Designing a minibinder for a PxKF domain-containing protein

The target, a PxKF domain-containing protein or one domain of it: MGPVLSGNNIDTSTVDSKSFTVNAKDLVGNTASDTVTYNVIYNFNGFFRPIDNLDSNNKLILNAVKAGSAIPAKLSLNGNQGLGIITPGFPKSSPISCDSNAVVDPVDETVIAGSSSLSYDATLDQYIYVWKTDKTWSNTCRQLNVKLIDGTIHVANFKFIK

The starting binder, 86 residues long: EELEEEEILYDENGKPFNEHDLYNKLYEIVGDDEIAEQLFVQLIIASERLEKELIARGVSPREARKLYIMAINGYIKYLEYIRRRR

This is the structural model for those sequences.
């Protein structure tokens, strides 16, 4: 007869990196413990129009937008998860090459306003973040980074036109 | 193609319709960042709800999308008219 196994209930009530401990005890009373880590993440869907994500080759599309416009970044997490879904310090954008879409500088732009720019609509099951862009970004390319509190990062690429 | 936004629709002036142009138009009309942002979000939500309802009633996705654009543009024209009368 093998070791006796026991463990805690698996916690899926909140998003985060979590652990589950399995305990074992053999017939003579020796004990062993092993901890398994796992991640609880949101069921993310998006970004929705007007943002285009991937082309037919699964490459990020450069969304052409007027510098200084406000872009609605829309997403769904399969239900209302509250407004505290975005990691502090995000959303933010970084310069990328317009030719290769590679990040060019590790630029920490001023964080686009906190959760006050985020709203949720229950009828559409949709979050909307209003991303206000800068007129001085004309003729440059940037990547928007939205990091959720589950640790996942969702990105979209933009080319800013005059 | 997985992208639902393959067709570009145009406004009454022959310009492509883009949701990201709306905020600055609203801000120009109302002159307040907080009010413009609230109107921007609510106008998009209301028009998307209309689009969804039309599809549920059997309107084609393409036609429902045109009515979505018309609702947004109609509201902007109304606000511009009111501004001229102030």
């Amino acid at each position: 007869m093998g070791p006796v196994l026991s463990g805690n209930n698996i916690d899926t009530s909140t998003v985060d990196s979590k652990s589950f401990t399995v305990n074992a005890k053999d017939l003579v009373g020796n004990t062993a413990s092993d901890t398994v880590t796992y991640n609880v993440i949101y069921n993310f869907n998006g970004f929705f129009r007007p943002i285009d994500n991937l082309d037919s080759n699964n490459k990020l599309i450069l969304n052409a937008v007027k510098a200084g416009s406000a872009i609605p970044a829309k997403l769904s997490l399969n239900g209302n998860q509250g407004l505290g879904i975005i990691t502090p310090g995000f959303p933010k954008s970084s310069p990328i090459s317009c030719d290769s879409n590679a990040v060019v500088d590790p630029v920490d732009e001023t964080v686009i306003a906190g959760s006050s720019s985020l709203s949720y609509d229950a009828t559409l099951d949709q979050y909307i973040y209003v991303w206000k862009t800068d007129k001085t970004w004309s003729n440059t390319c940037r990547q928007l980074n939205v990091k959720l509190i589950d640790g996942t990062i969702h990105v979209a690429n933009f080319k800013f036109i005059k | 193609e997985e992208l639902e936004e393959e067709e570009i629709l145009y406004d009454e002036n022959g310009k492509p319709f883009n949701e990201h142009d709306l905020y600055n138009k609203l801000y120009e009309i109302v002159g307040d960042d907080e009010i413009a942002e609230q109107l921007f979000v609510q106008l998009i939500i209301a028009s998307e709800r209309l689009e969804k309802e039309l599809i549920a009633r059997g309107v084609s996705p393409r036609e429902a999308r045109k009515l979505y654009i018309m609702a947004i543009n109609g509201y902007i024209k109304y606000l511009e008219y009111i501004r001229r009368r102030r």

The site spans strands and loops. It offers nonpolar side chains, including Pro50, Val65, Pro72, Leu124, Ile128 and Val130, among the charges of Arg49, Lys74, Asp121 and Lys132. The binder meets it mainly with its first two helices and begins as the running best. Every structure here is computed, and every binding outcome is inferred from those structures rather than measured.

1. What happens if we change the binder's glutamate 37 to alanine in helix 2 and tyrosine 68 to isoleucine in helix 3? Prediction: Affinity decreases sharply, and the model cannot place the binder reliably. Glu37 normally rests on target Val130 and forms a salt bridge with Lys132, while Tyr68 lies against target Arg49. Alanine has neither the reach nor the charge for that bridge, but either replacement could be responsible.

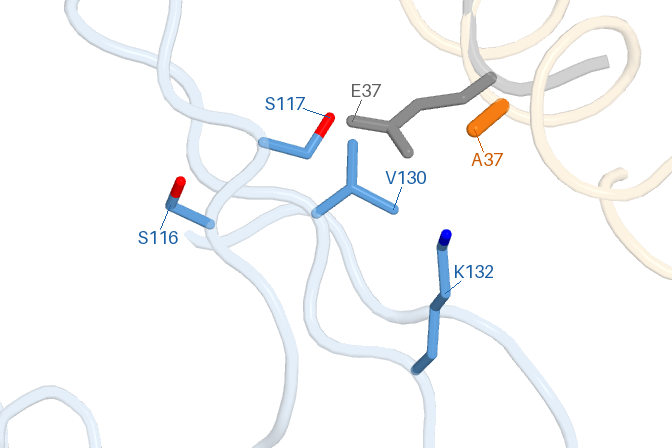
Glutamate 37 to alanine near target Val130 and Lys132, with the old side chain gray, the new one orange and target residues blue. Only one of the repeated predictions is pictured each time, with dashes for its possible hydrogen bonds; the text counts only contacts that most of the models share.

2. What about aspartate 33 to proline and valine 41 to tyrosine, both in helix 2? Prediction: This design binds far more weakly, with no dependable placement. Asp33 pairs with target Lys132, and Val41 only grazes target Ser119, Ile128 and Val130. Proline removes the charge and can disturb a helix, while tyrosine may need more room than is available.

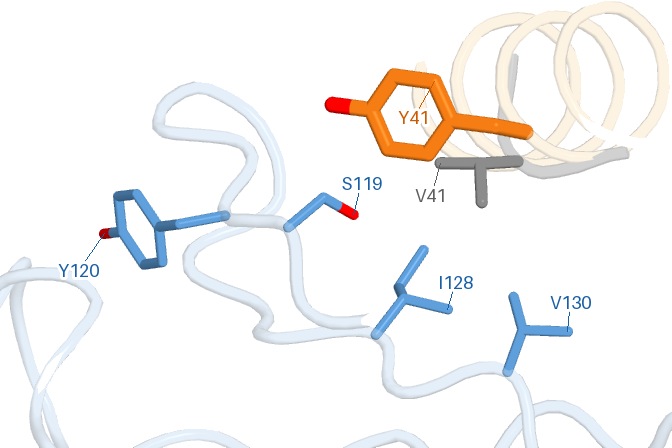
Valine 41 to tyrosine near target Ser119, Ile128 and Val130.

3. How does a single replacement in helix 1 fare, glutamate 19 to isoleucine? Prediction: Affinity decreases. Glu19 bridges to target Arg49 and Lys74 and leans on Pro50, whereas isoleucine makes no lasting contact. Binder Asp21 gains a salt bridge to target Lys66, which apparently does not compensate.

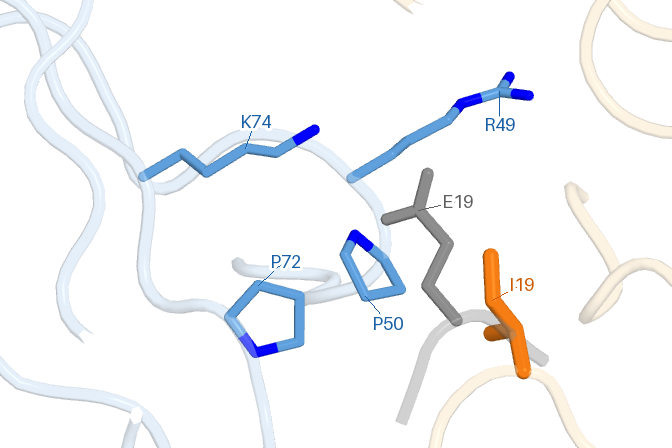
Glutamate 19 to isoleucine near target Arg49, Pro50 and Lys74.

4. And glutamate 19 to valine? Prediction: The design binds more weakly than the running best. Valine also fails to engage the target, and binder His20 loses its contact with target Ile71. A short nonpolar side chain seems a poor match for this positively charged patch.

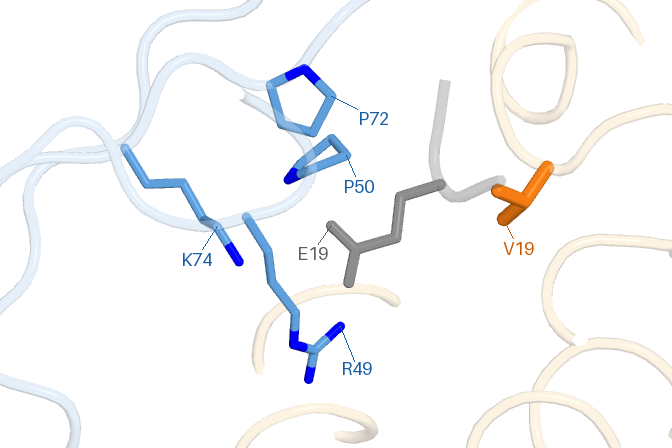
Glutamate 19 to valine near target Arg49, Pro50 and Lys74.

5. What follows from glutamate 19 to aspartate, together with glutamate 48 to tyrosine in helix 2? Prediction: Affinity decreases greatly, and the binder's position becomes uncertain. In the running best, both glutamates pair with target Arg49 and Lys74. Shortening one acid and removing the other may undo that network, though their shares cannot be separated.

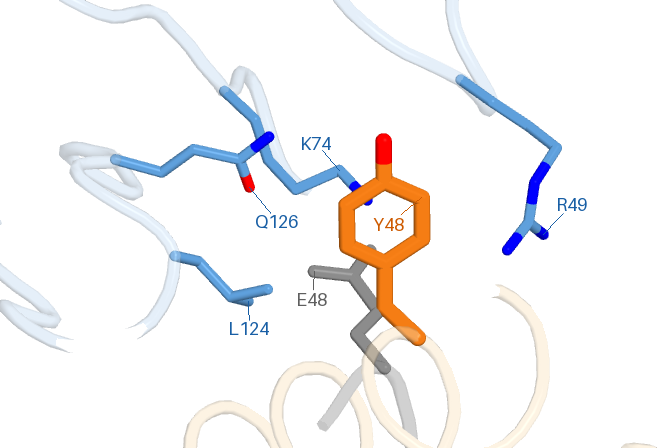
Glutamate 48 to tyrosine near target Arg49, Lys74, Leu124 and Gln126.

6. Suppose we change histidine 20 to tyrosine in helix 1 and aspartate 33 to tyrosine? Prediction: Affinity is about the same, so the starting design remains the running best. Like histidine, Tyr20 sits against target Pro50, Val65 and Ile71. It adds Pro72 and trades a backbone hydrogen bond with Ala70 for a bond to the backbone of Pro50. Tyr33 gives up the bridge to target Lys132, so a gain and a loss may cancel.

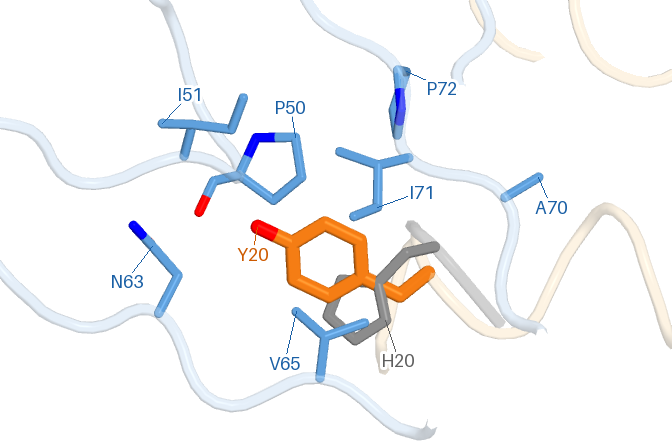
Histidine 20 to tyrosine near target Pro50, Val65, Ile71 and Pro72.

7. What do glutamate 5 to lysine, in a loop, and glutamate 37 to glutamine do? Prediction: Affinity is essentially unchanged, and neither replacement is kept. Lys5 removes a negative charge from beside target Asp52 but finds no stable partner. Gln37 still rests on target Val130 and holds Lys132 by a hydrogen bond, suggesting that a neutral polar side chain of the same length can serve here.

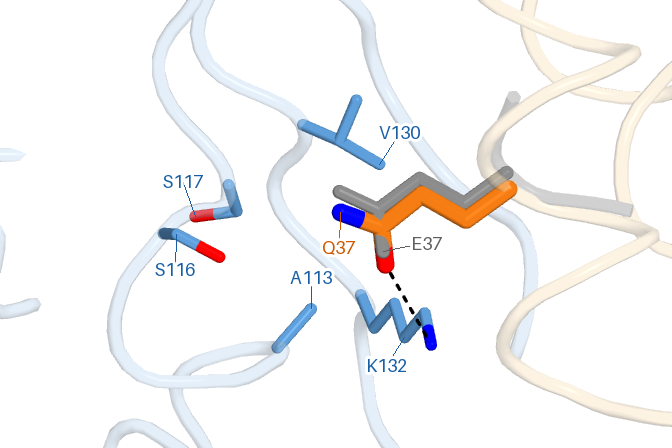
Glutamate 37 to glutamine near target Val130 and Lys132.

8. How about phenylalanine 40 to tryptophan and glutamate 51 to tyrosine, both in helix 2? Prediction: Binding is much weaker, and no trustworthy arrangement emerges. In the running best, Phe40 sits on target Pro72 and Val130, and Glu51 pairs with target Arg49. The larger ring may crowd the interface, the lost charge may matter, or both.

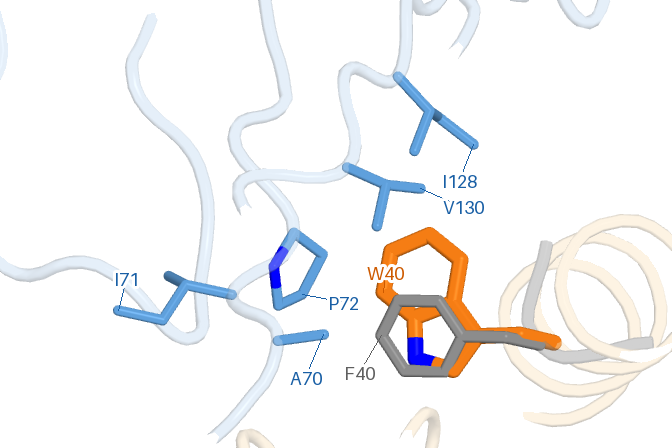
Phenylalanine 40 to tryptophan near target Pro72 and Val130.

9. What comes of isoleucine 44 to leucine and lysine 52 to arginine, again in helix 2? Prediction: Affinity increases, and this design becomes the running best. Leu44 keeps the contact with target Pro72. Where lysine bonds to the backbone of target Thr123, Arg52 bonds to that of Leu124 and lies against that residue, which binder Ile45 now touches too. A closer fit around this loop may explain the gain, even though binder Glu19 loses its bridge to target Lys74. Neither replacement earns the credit alone.

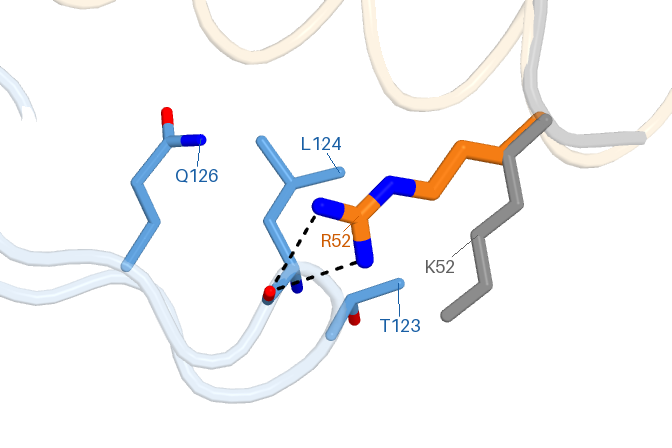
Lysine 52 to arginine near target Thr123, Leu124 and Gln126.

10. What is the effect of glutamate 48 to aspartate? Prediction: The design binds more weakly. Asp48 keeps target Lys74 and Leu124 and even adds a bridge to Arg49, but loses the hydrogen bond to Gln126. Binder His20 and Ile45 also lose touch with target Ile71 and Leu124, respectively. The shorter acid may satisfy its charged partners at the expense of the surrounding fit.

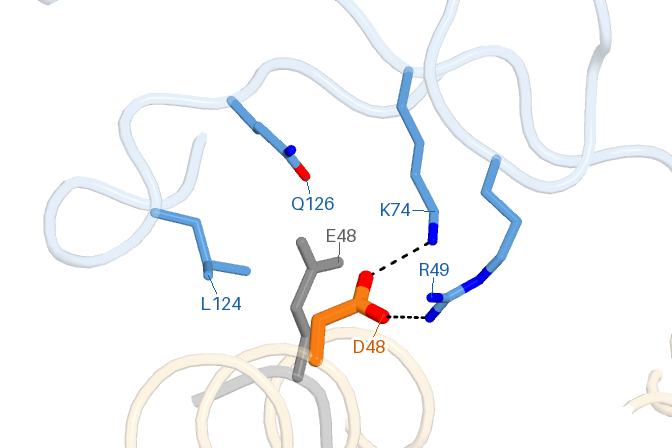
Glutamate 48 to aspartate near target Arg49, Lys74, Leu124 and Gln126.

11. What if we make glutamate 2 to tryptophan, in a loop, and aspartate 33 to tryptophan? Prediction: Affinity decreases steeply. Position 2 has no persistent target contact before or after. Trp33 merely brushes target Lys132 in place of a salt bridge, and binder Glu37 loses a hydrogen bond to target Ser117. Since design 6 also gives up that bridge, its loss alone does not readily explain so large a drop.

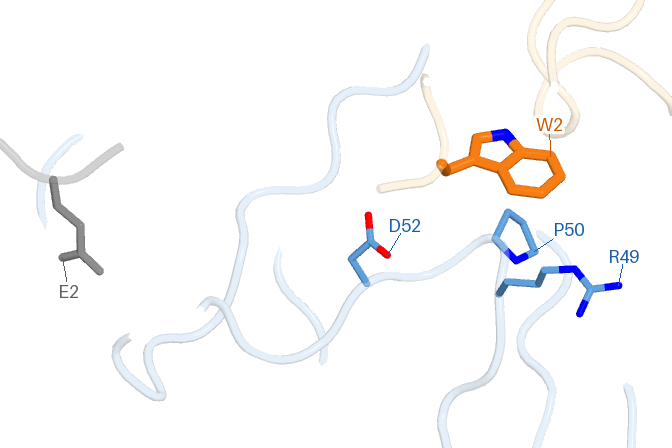
Glutamate 2 to tryptophan near target Arg49, Pro50 and Asp52, with the old binder laid onto the new pose.

12. Where do histidine 20 to tyrosine and, in helix 2, isoleucine 45 to phenylalanine take us? Prediction: The design binds more tightly and is the new running best. Tyr20 again reaches target Pro72 and bonds to the backbone of Pro50. Phe45 keeps isoleucine's contacts with target Asp121, Leu124 and Ile128 and spreads onto Ser119, Tyr120 and Gln126. Binder Leu44 now meets target Ile128, and binder Glu19 regains target Lys74. The two rings plausibly cover the surface better, though their contributions are not separated.

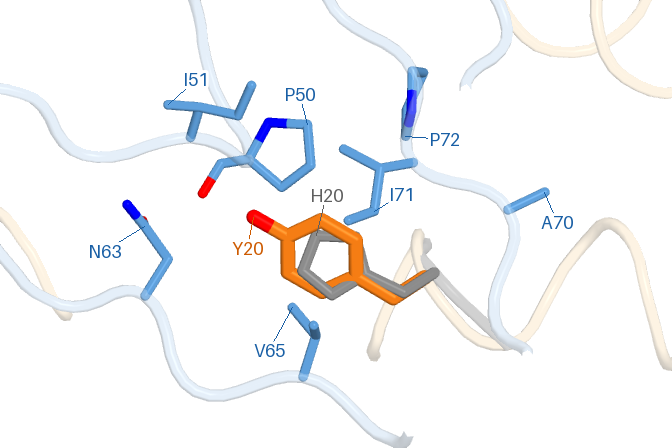
Histidine 20 to tyrosine near target Pro50, Val65, Ile71 and Pro72.

13. How does the design respond to glutamate 37 to tryptophan and phenylalanine 45 to histidine? Prediction: Affinity decreases by a wide margin. Trp37 contacts target Ser116, Ser117, Leu118 and Val130 but abandons Lys132. His45 hydrogen-bonds to target Ser119 yet no longer covers Tyr120 or Gln126. The new contacts apparently cannot make up for the lost charge pair, the more polar ring at 45, or both.

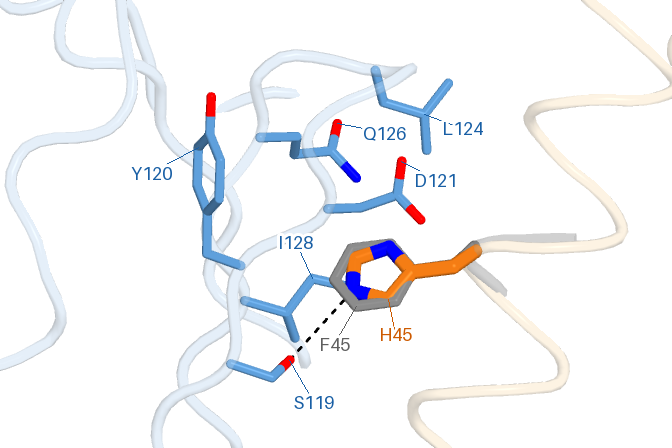
Phenylalanine 45 to histidine near target Ser119, Tyr120, Asp121 and Ile128.

14. What results from tyrosine 20 to histidine with glutamate 48 to tyrosine? Prediction: Binding is weaker. His20 recovers its backbone bond with target Ala70 but gives up Pro72 and the bond to Pro50. Tyr48 lies against target Arg49, Leu124 and Gln126 but cannot form glutamate's salt bridge to Lys74. Either change could account for the decline.

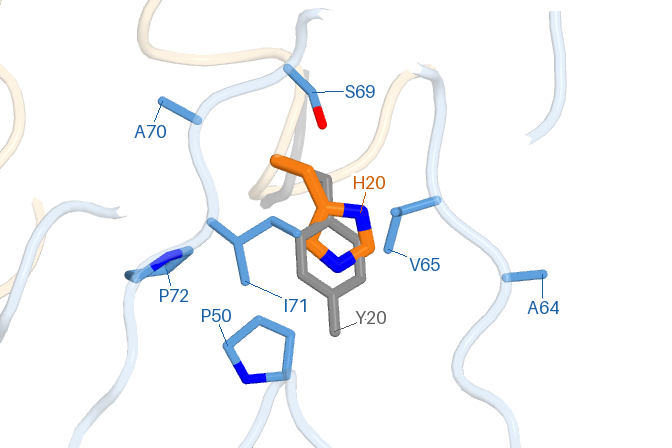
Tyrosine 20 to histidine near target Pro50, Ala70, Ile71 and Pro72.

15. And tyrosine 20 to tryptophan with phenylalanine 45 to leucine? Prediction: Affinity decreases. Trp20 extends to target Ile51 and Phe158 but loses the hydrogen bond to Pro50, while Leu45 touches only target Asp121, Leu124 and Ile128. The links from binder Glu19 to target Lys74 and from binder Leu44 to target Ile128 also vanish. Extra bulk at one position seems not to offset these losses.

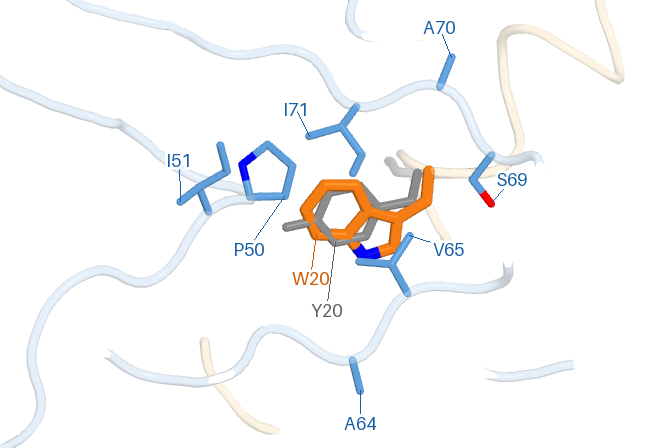
Tyrosine 20 to tryptophan near target Pro50, Ile51, Val65 and Ile71.

16. What does glutamate 19 to lysine do? Prediction: This design binds far more weakly. Lys19 loses the bridge to target Lys74 and hardly reaches Pro50, and new contacts elsewhere, including binder Asp21 with target Lys66, do not rescue it. Repulsion from target Arg49 and Lys74 is a likely reason why a positive charge here costs so much.

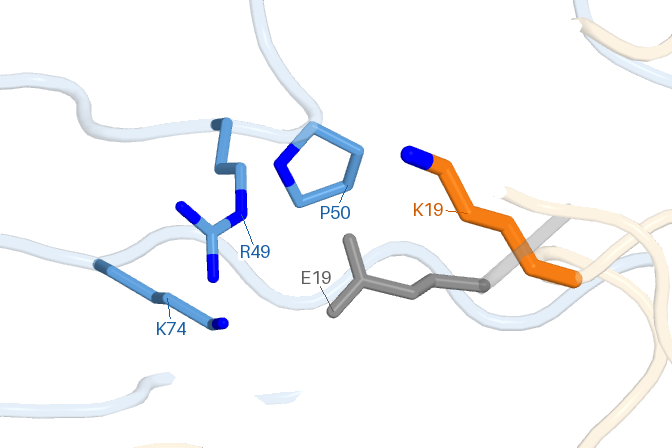
Glutamate 19 to lysine near target Arg49, Pro50 and Lys74.

17. How does tyrosine 23 to histidine, in helix 1, fare? Prediction: Affinity increases, making this design the running best. His23 rests on target Ala70 and Lys132 just as tyrosine does, and binder Glu48 loses its bridge to target Lys74. The gain belongs to this one replacement, but the contacts do not explain it.

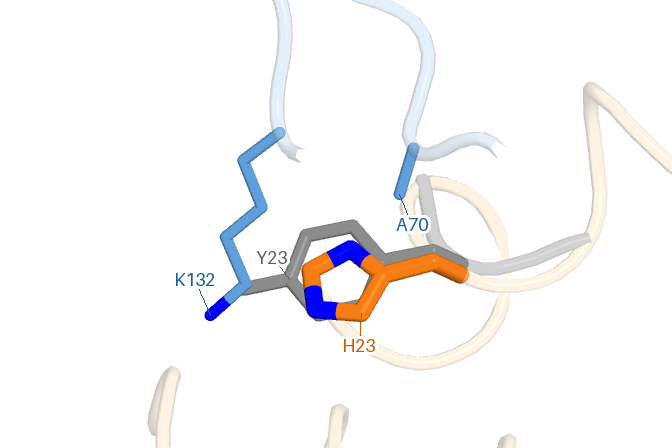
Tyrosine 23 to histidine near target Ala70 and Lys132.

18. What about glutamate 48 to tyrosine with arginine 65 to aspartate in helix 3? Prediction: Affinity decreases substantially. Glu48 touches only target Leu124, whereas Tyr48 adds Gln126 and a hydrogen bond to Lys74. Asp65 turns a like-charge encounter with target Arg49 into a salt bridge. Both changes look attractive, so the contacts leave the drop unexplained, although every design with Tyr48 fares worse.

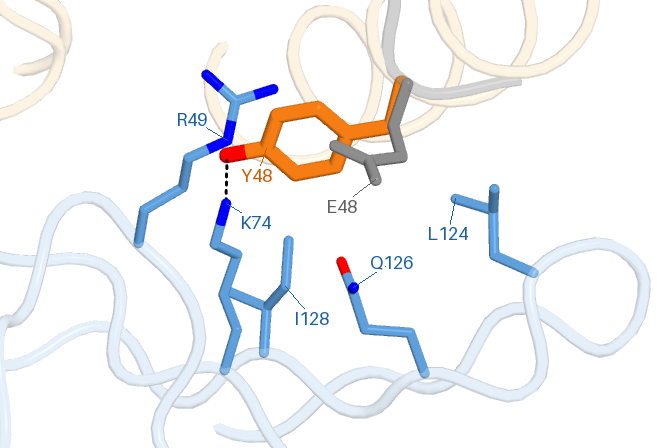
Glutamate 48 to tyrosine near target Lys74, Leu124 and Gln126.

The best overall is design 17, which carries Tyr20, His23, Leu44, Phe45 and Arg52. It has a confidently modelled interface and is predicted to bind far more tightly than the starting design.

Its sequence: EELEEEEILYDENGKPFNEYDLHNKLYEIVGDDEIAEQLFVQLLFASERLERELIARGVSPREARKLYIMAINGYIKYLEYIRRRR

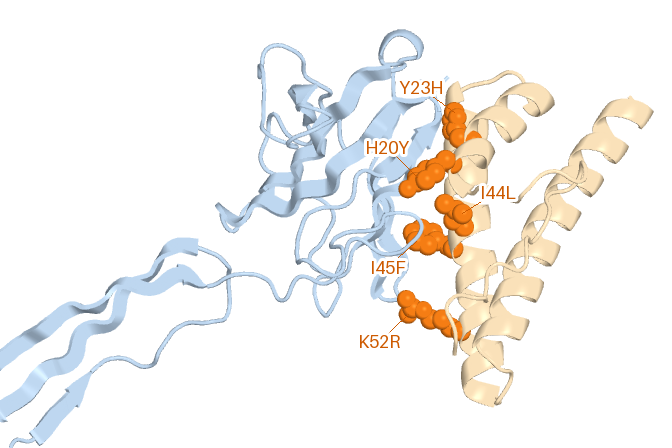
The whole final complex, with the target pale blue, the binder pale orange and side chains that differ from the start shown as orange spheres.

What does this target want from a binder? The predictions favor nonpolar packing with well-placed charges around it. In helix 1, they favor glutamate at 19 facing target Lys74, tyrosine at 20 against target Pro50, Val65, Ile71 and Pro72, and histidine over tyrosine at 23. In helix 2, Phe40, Leu44 and Phe45 cover the target surface from Pro72 and Val130 to Ile128 and Tyr120, while Glu48 and Arg52 meet target Leu124. Binder Asp33 and Glu37 hold target Lys132, with glutamine apparently tolerated at 37. Binder Arg49 pairs with target Asp121, and binder Glu51 with target Arg49. Support for Tyr20, Leu44, Phe45 and Arg52 comes only from paired replacements.

The predictions argue most directly against isoleucine, valine or lysine at 19 and aspartate at 48. Tyrosine at 48, histidine or leucine at 45, and tryptophan at 20, 33, 37 or 40 appear only in designs with lower predicted affinity, but always alongside another replacement. An added contact or salt bridge is not enough to ensure tighter predicted binding.